Biochemist: The target is a thioesterase-like superfamily protein from Micromonosporaceae.

Target sequence: MIIPGRFNGPPGSGNGGYSAGRIAAQLDGDAPVQVTLRTPPPLDRELVVVRDGDGIAVHDRDGGLVAEAAHVEPFDAVVPPVAYEVAAEASAAYPGFTDHPFPTCYVCGPARDDGLRIFPGALPDGRTAAPFVTPTGAGAETVWAALDCPGGWAVIGPGRPYVLGRMAAVVRAVPAAGSRCVVLGAAVATQGRRALVHSTLYGPDGELLGHARATWVALPPPPRG

Starting minibinder: MKELMKKLNKKEREFVLYIYEWAKEAYKEHAEDDGITSKKEQKELENTYWKMSVHYGLTLLRQ

Structural biologist: All structures and outcomes here are computed, not measured in an experiment.

Biochemist: Would A26T strengthen the binder's grip?

Structural biologist: No, it is predicted to weaken it. Ala26, in the binder's second helix, rests against target Arg193, whereas threonine only grazes Arg193 and Val217. Its branched side chain may fit poorly here. The starting binder remains the parent sequence.

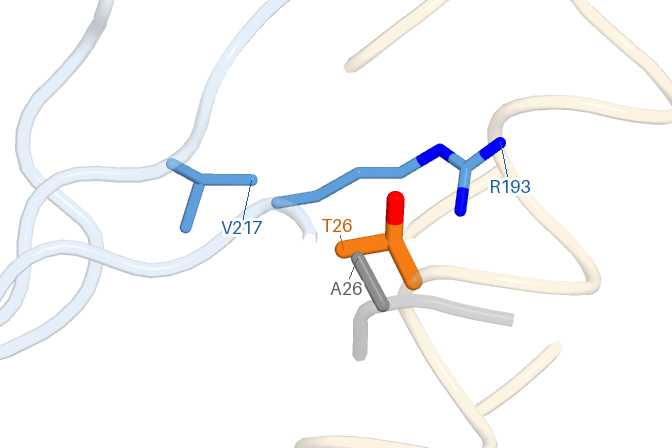
A26T near target Arg193 and Val217, with the old side chain gray, the new one orange and target residues blue. Each close-up shows one of several predicted models, with close polar atoms joined by dashes; the discussion ignores those that don't recur across predictions.

Biochemist: How does L60R alter recognition of the target?

Structural biologist: Predicted recognition worsens sharply, with no reliable placement for the binder. Leu60, in the third helix, nestles among target Phe102, Pro161, Leu219 and Pro222. That nonpolar patch probably offers little to compensate a charge.

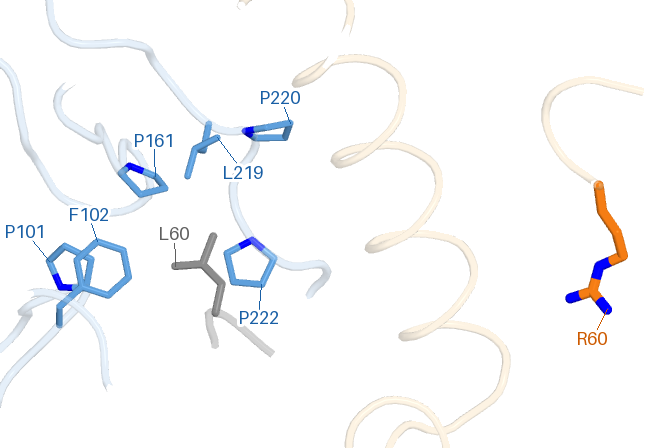
L60R laid onto the parent's pose, near target Phe102, Pro161, Leu219 and Pro222.

Biochemist: Does I36K/Y56I/L60I help or hurt?

Structural biologist: It hurts badly in the prediction, leaving the binding mode uncertain. The binder's loop residue Ile36 is peripheral, but Tyr56 lies against target Pro10, Pro40, Val163 and Leu219. Isoleucines at 56 and 60 may fill their sites poorly, though the effects can't be separated.

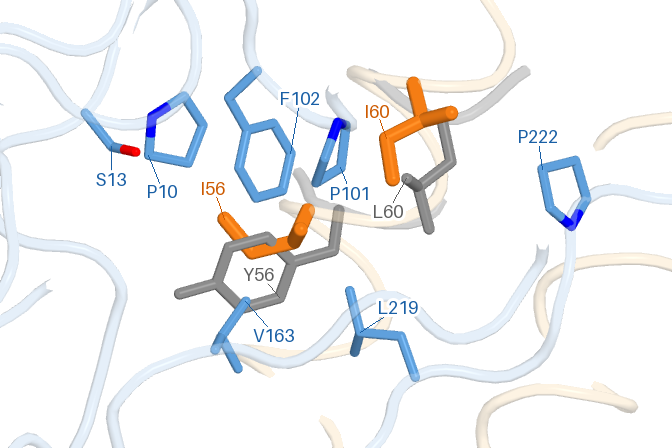
Y56I/L60I near target Pro10, Phe102, Val163 and Leu219.

Biochemist: Would Y56F alone outcompete the parent sequence?

Structural biologist: No, it is expected to lose heavily, and no convincing complex emerges. Only the hydroxyl is removed, so the ring alone seems insufficient. Tyr56 shows no hydrogen bond to the target, and its contacts don't explain so large a loss.

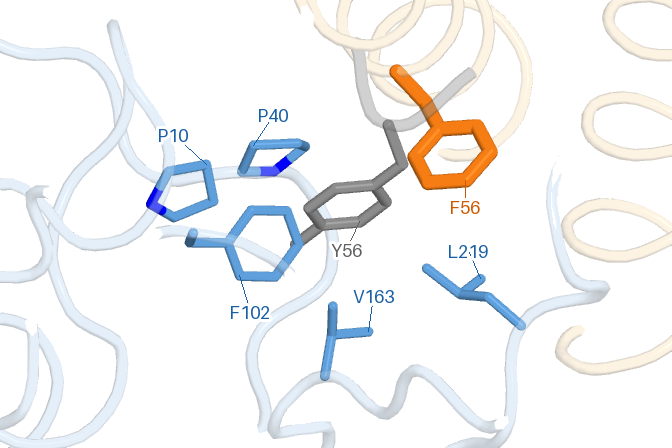
Y56F laid onto the parent's pose, near target Pro10, Pro40, Val163 and Leu219.

Biochemist: Is binding preserved with W22E/M52L/Y56F?

Structural biologist: No, predicted binding falls steeply, without a dependable pose. Binder Trp22 spans target Arg193, Ala218, Leu219 and Pro220 and hydrogen-bonds to the Ala218 backbone, while Met52 leans on target Pro40. Glutamate can't supply tryptophan's broad surface, but Y56F could account for the result by itself.

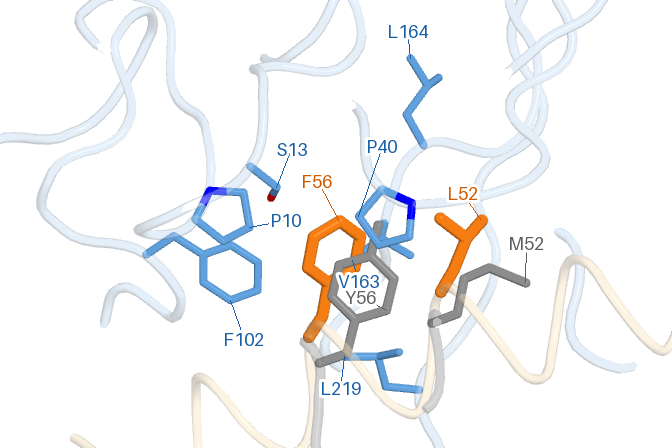
Y56F/M52L near target Pro10, Pro40, Val163 and Leu219.

Biochemist: Is H30Y enhancing, neutral or detrimental for affinity?

Structural biologist: Detrimental, as modelled. Binder His30 fits against target Gly165, Arg166, Arg194 and Thr215. Tyrosine keeps only Arg194 and adds Val217. Binder Tyr27 loses target Val217, and binder Lys51 loses target Thr39 and its salt bridge to Asp62, so the larger ring may shift the helices.

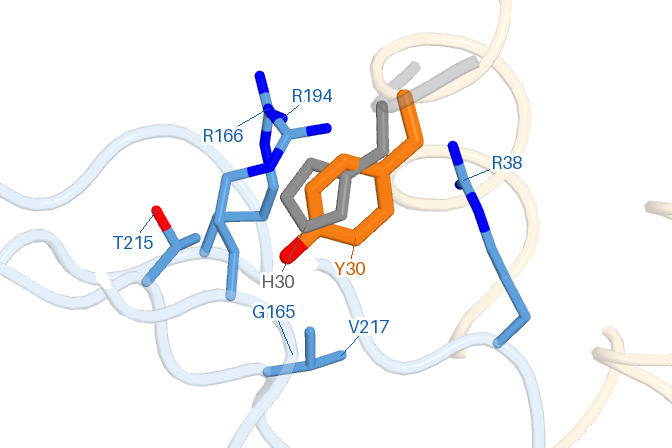
H30Y near target Arg166, Arg194, Thr215 and Val217.

Biochemist: Would A31S/L45I/K51M/L60R tighten the grip?

Structural biologist: No, the predicted grip is far weaker and the placement unreliable. Binder Ala31 and Leu45 only brush the target, while methionine can't form the Lys51 salt bridge. L60R is already very damaging alone, so we learn little about the others.

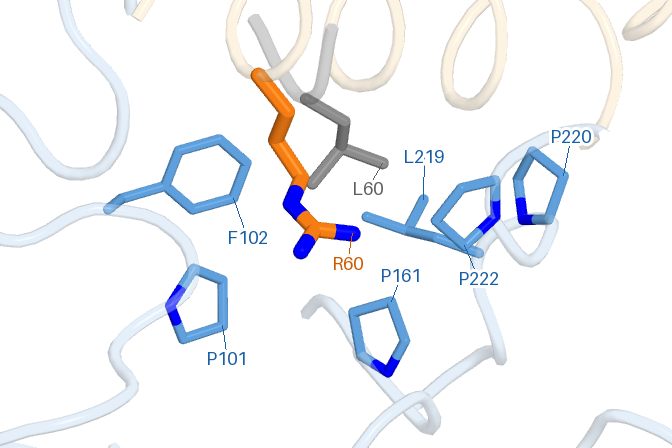
L60R near target Phe102, Pro161, Leu219 and Pro222.

Biochemist: How does A26S change recognition?

Structural biologist: Predicted recognition improves, and this design becomes the parent sequence. Where alanine simply rests on target Arg193, serine hydrogen-bonds to it, perhaps because it offers a hydroxyl without threonine's extra methyl. Binder Glu29 gains a hydrogen bond to the Arg193 backbone, and Asp34 trades salt bridges with target Arg38 and Arg166 for one with Arg194. Binder Tyr49 replaces Tyr27 against target Val217.

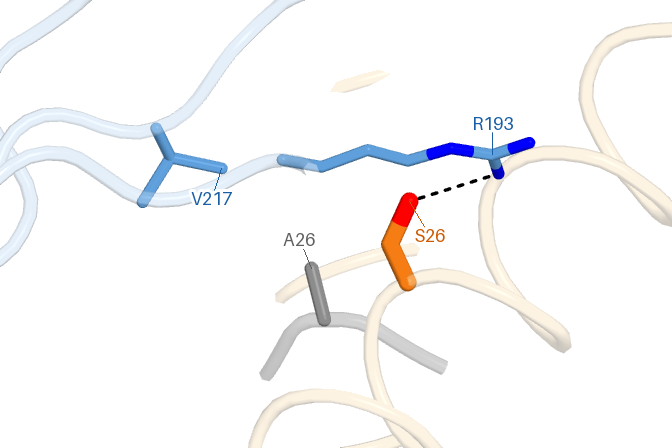
A26S near target Arg193 and Val217.

Biochemist: Does H55K help or hurt?

Structural biologist: It hurts greatly in the model, which finds no trustworthy pose. In the parent sequence, His55 sits against target Pro40. A flexible lysine might pack less well in this setting, but that contact hardly explains the size of the drop.

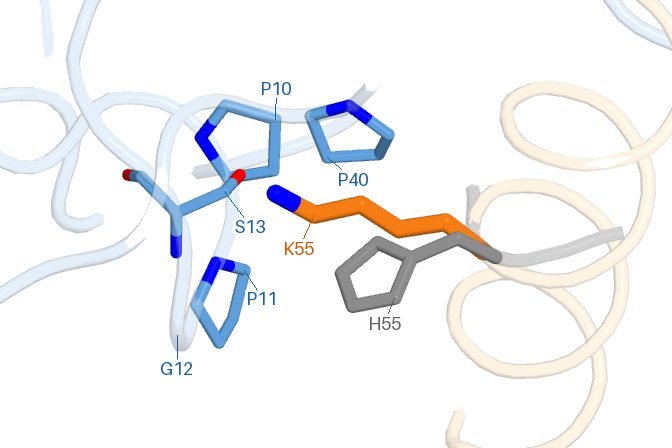
H55K laid onto the parent's pose, near target Gly12, Ser13 and Pro40.

Biochemist: Would E29A/H30I/D34A outcompete the parent sequence?

Structural biologist: No, it is predicted to lose by a wide margin. The alanines give up Glu29's hydrogen bond to the target Arg193 backbone and Asp34's salt bridge to target Arg194. Isoleucine still touches Arg194 but lacks His30's hydrogen bond to it. Removing these polar partners together probably leaves the arginines poorly matched.

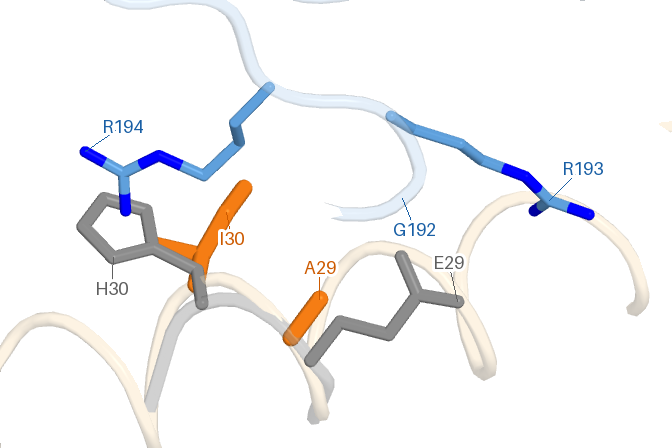
H30I/E29A near target Gly192, Arg193 and Arg194.

Biochemist: Does W22E/S26L/T59S preserve binding?

Structural biologist: No, computed binding is much reduced. Binder Glu22 forms a salt bridge with target Arg193 but loses tryptophan's packing on Ala218 and Leu219. Leu26 can't make serine's hydrogen bond, and Ser59 only skims target Pro11 and Phe102, where threonine sits snugly. The new charge pair apparently can't offset the combined losses.

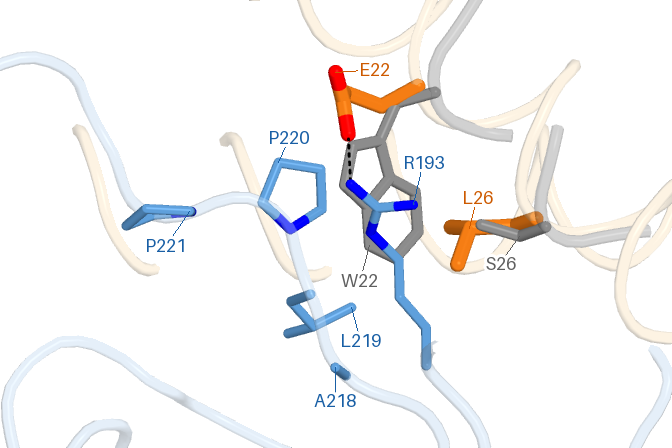
W22E/S26L near target Arg193, Ala218, Leu219 and Pro220.

Biochemist: How would you classify L61P's effect on affinity?

Structural biologist: Strongly detrimental in the prediction, with no well-defined complex. Binder Leu61 meets target Pro223. Proline lacks a backbone amide hydrogen and may distort the end of the third helix, disturbing neighbouring Leu60 as well.

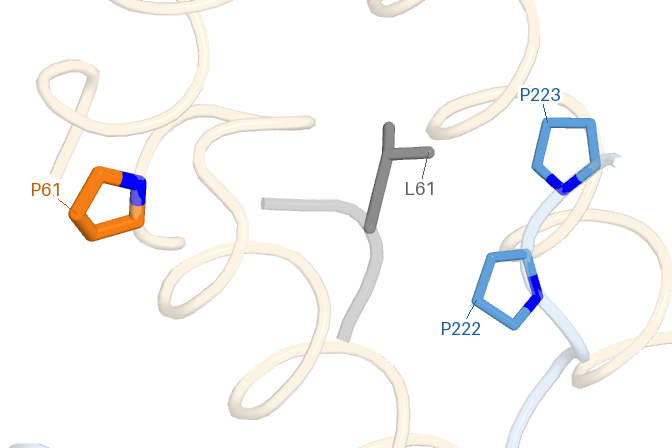
L61P laid onto the parent's pose, near target Pro222 and Pro223.

Biochemist: Would F15S/E29T/Y49R/G57I strengthen the hold?

Structural biologist: No, the expected hold is far weaker, and the docking is uncertain. The design removes the binder's Phe15 ring from target Pro220 through Pro223 and its Tyr49 ring from Val217. It also shortens Glu29 and adds bulk at Gly57, beside target Pro220. Any of these could contribute.

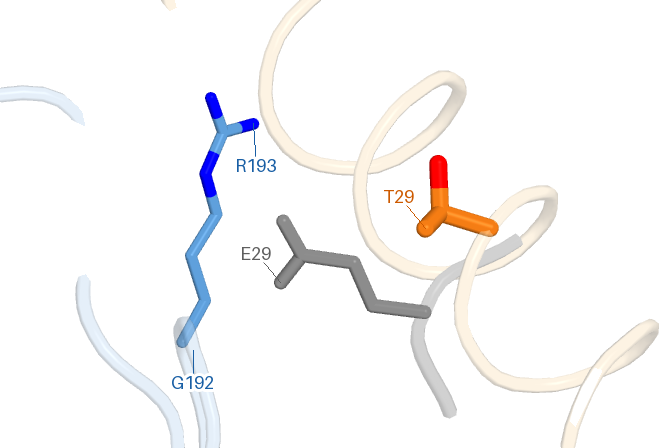
E29T laid onto the parent's pose, near target Gly192 and Arg193.

Biochemist: What does E25K/L45P/K51L/L60Y do to recognition?

Structural biologist: Predicted recognition becomes much worse. Binder Tyr60 stays on the nonpolar patch, exchanging target Leu219 for Pro222, and Leu51 still touches target Thr39. Binder Trp22 and Ser26 lose their hydrogen bonds to target Arg193, which engages Thr48 and Ser53 instead. A helical proline or a positive charge near Arg193 might drive this rearrangement.

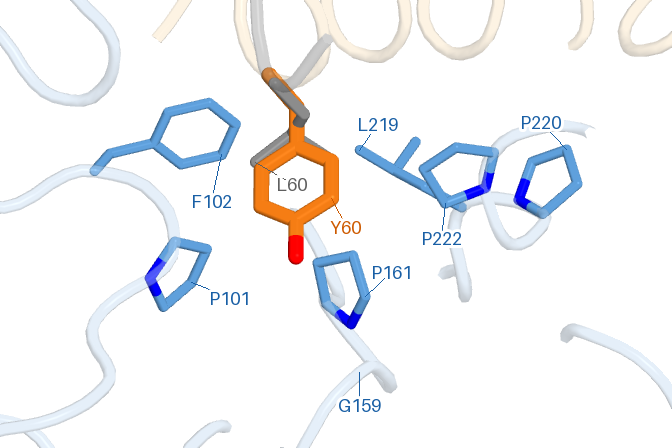
L60Y near target Phe102, Pro161, Leu219 and Pro222.

Biochemist: Does E25D help or hurt?

Structural biologist: It hurts predicted binding considerably. Both acids only graze target Arg193, but with aspartate, binder Glu29 loses its hydrogen bond to that residue's backbone. Aspartate is shorter and less helix-friendly, so the effect may be indirect.

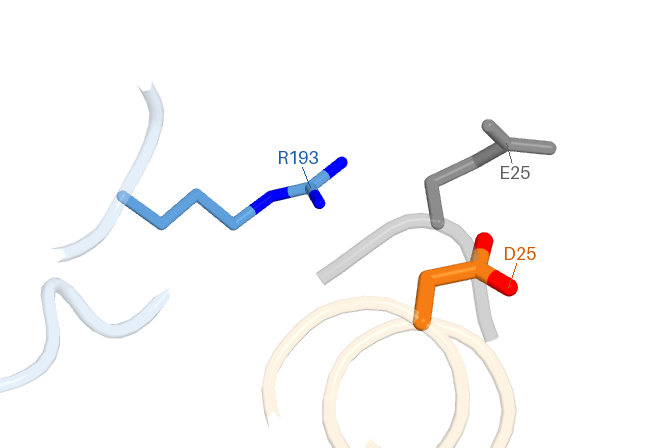
E25D near target Arg193.

Biochemist: Would F15H/H30E/H55K outcompete the parent sequence?

Structural biologist: Yes, the prediction suggests it would, and all three substitutions carry forward. Binder His15 keeps only target Pro222 and Pro223 from phenylalanine's contacts. Glu30 rests against target Arg194 without histidine's hydrogen bond, and Lys55 stays on target Pro40. A negative charge near Arg194 might help, but the contacts don't explain the gain. Since H55K alone is very damaging, its effect seems to depend on the accompanying substitutions.

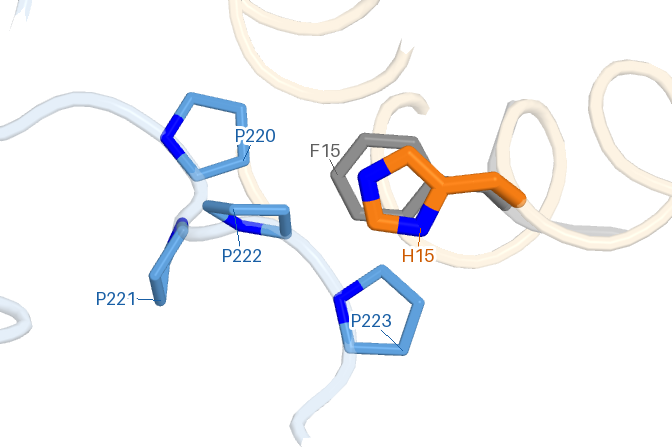
F15H near target Pro220, Pro221, Pro222 and Pro223.

Biochemist: Is binding preserved with Y18F/D34S/E46F/S53F?

Structural biologist: Preserved and improved, according to the prediction, so these substitutions are kept. Binder Ser53 touches only target Pro220, whereas Phe53 also covers Val217 and Leu219. Phe18 adds target Pro221 to tyrosine's Pro220 contact. Ser34 gives up the salt bridge to target Arg194, and position 46 has no lasting contact either way. Broader nonpolar packing is a plausible cause, though no substitution is isolated.

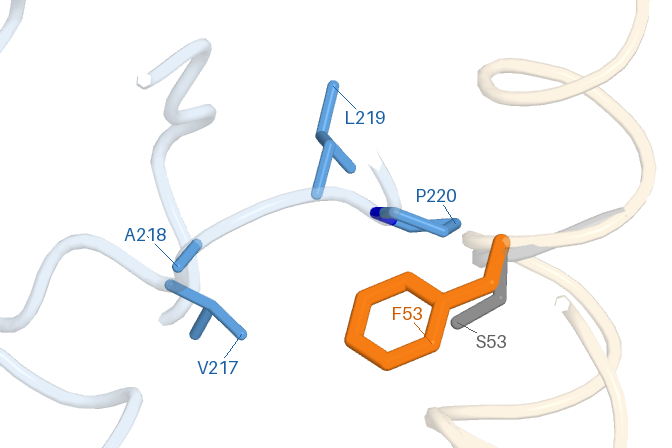
S53F near target Val217, Ala218, Leu219 and Pro220.

Biochemist: Which design is best overall?

Structural biologist: This last one, F15H/Y18F/A26S/H30E/D34S/E46F/S53F/H55K relative to the start. Its predicted binding is far better than the starting binder's, with a confidently modelled interface.

Final sequence: MKELMKKLNKKEREHVLFIYEWAKESYKEEAEDSGITSKKEQKELFNTYWKMFVKYGLTLLRQ

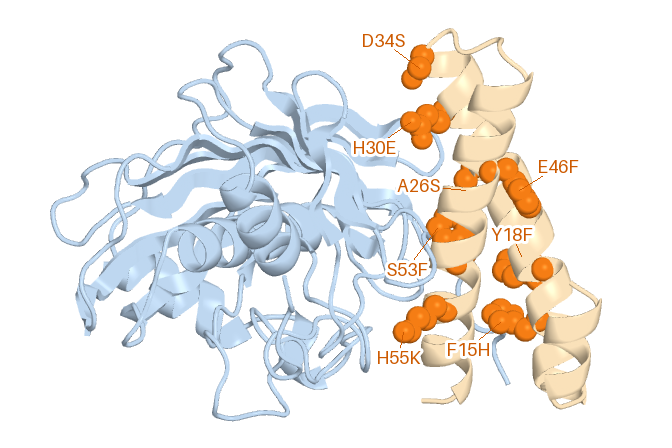
The final complex, with the target pale blue, the binder pale orange and side chains that differ from the start as orange spheres.

Biochemist: What does this target want from a binder?

Structural biologist: The predictions favor broad nonpolar coverage of the target stretch from Val217 to Pro223, supplied by binder Phe18, Ile19, Trp22, Tyr49, Phe53 and Leu61. They favor tyrosine at binder position 56 and leucine at 60, against the surface around target Phe102, Val163 and Leu219, with Thr59 alongside.

Near target Arg193 and Arg194, they favor polar partners: the binder's Glu25, Glu29 and Asp33, and a small serine at 26, although its hydrogen bond doesn't persist in the final model. Binder Lys55 hydrogen-bonds to target Gly12 and Ser13 there, but appears useful only in combination.

They argue against arginine at binder position 60, phenylalanine at 56, proline at 61, aspartate at 25, threonine at 26 and tyrosine at 30, and against stripping the polar side chains at 29, 30 and 34 together.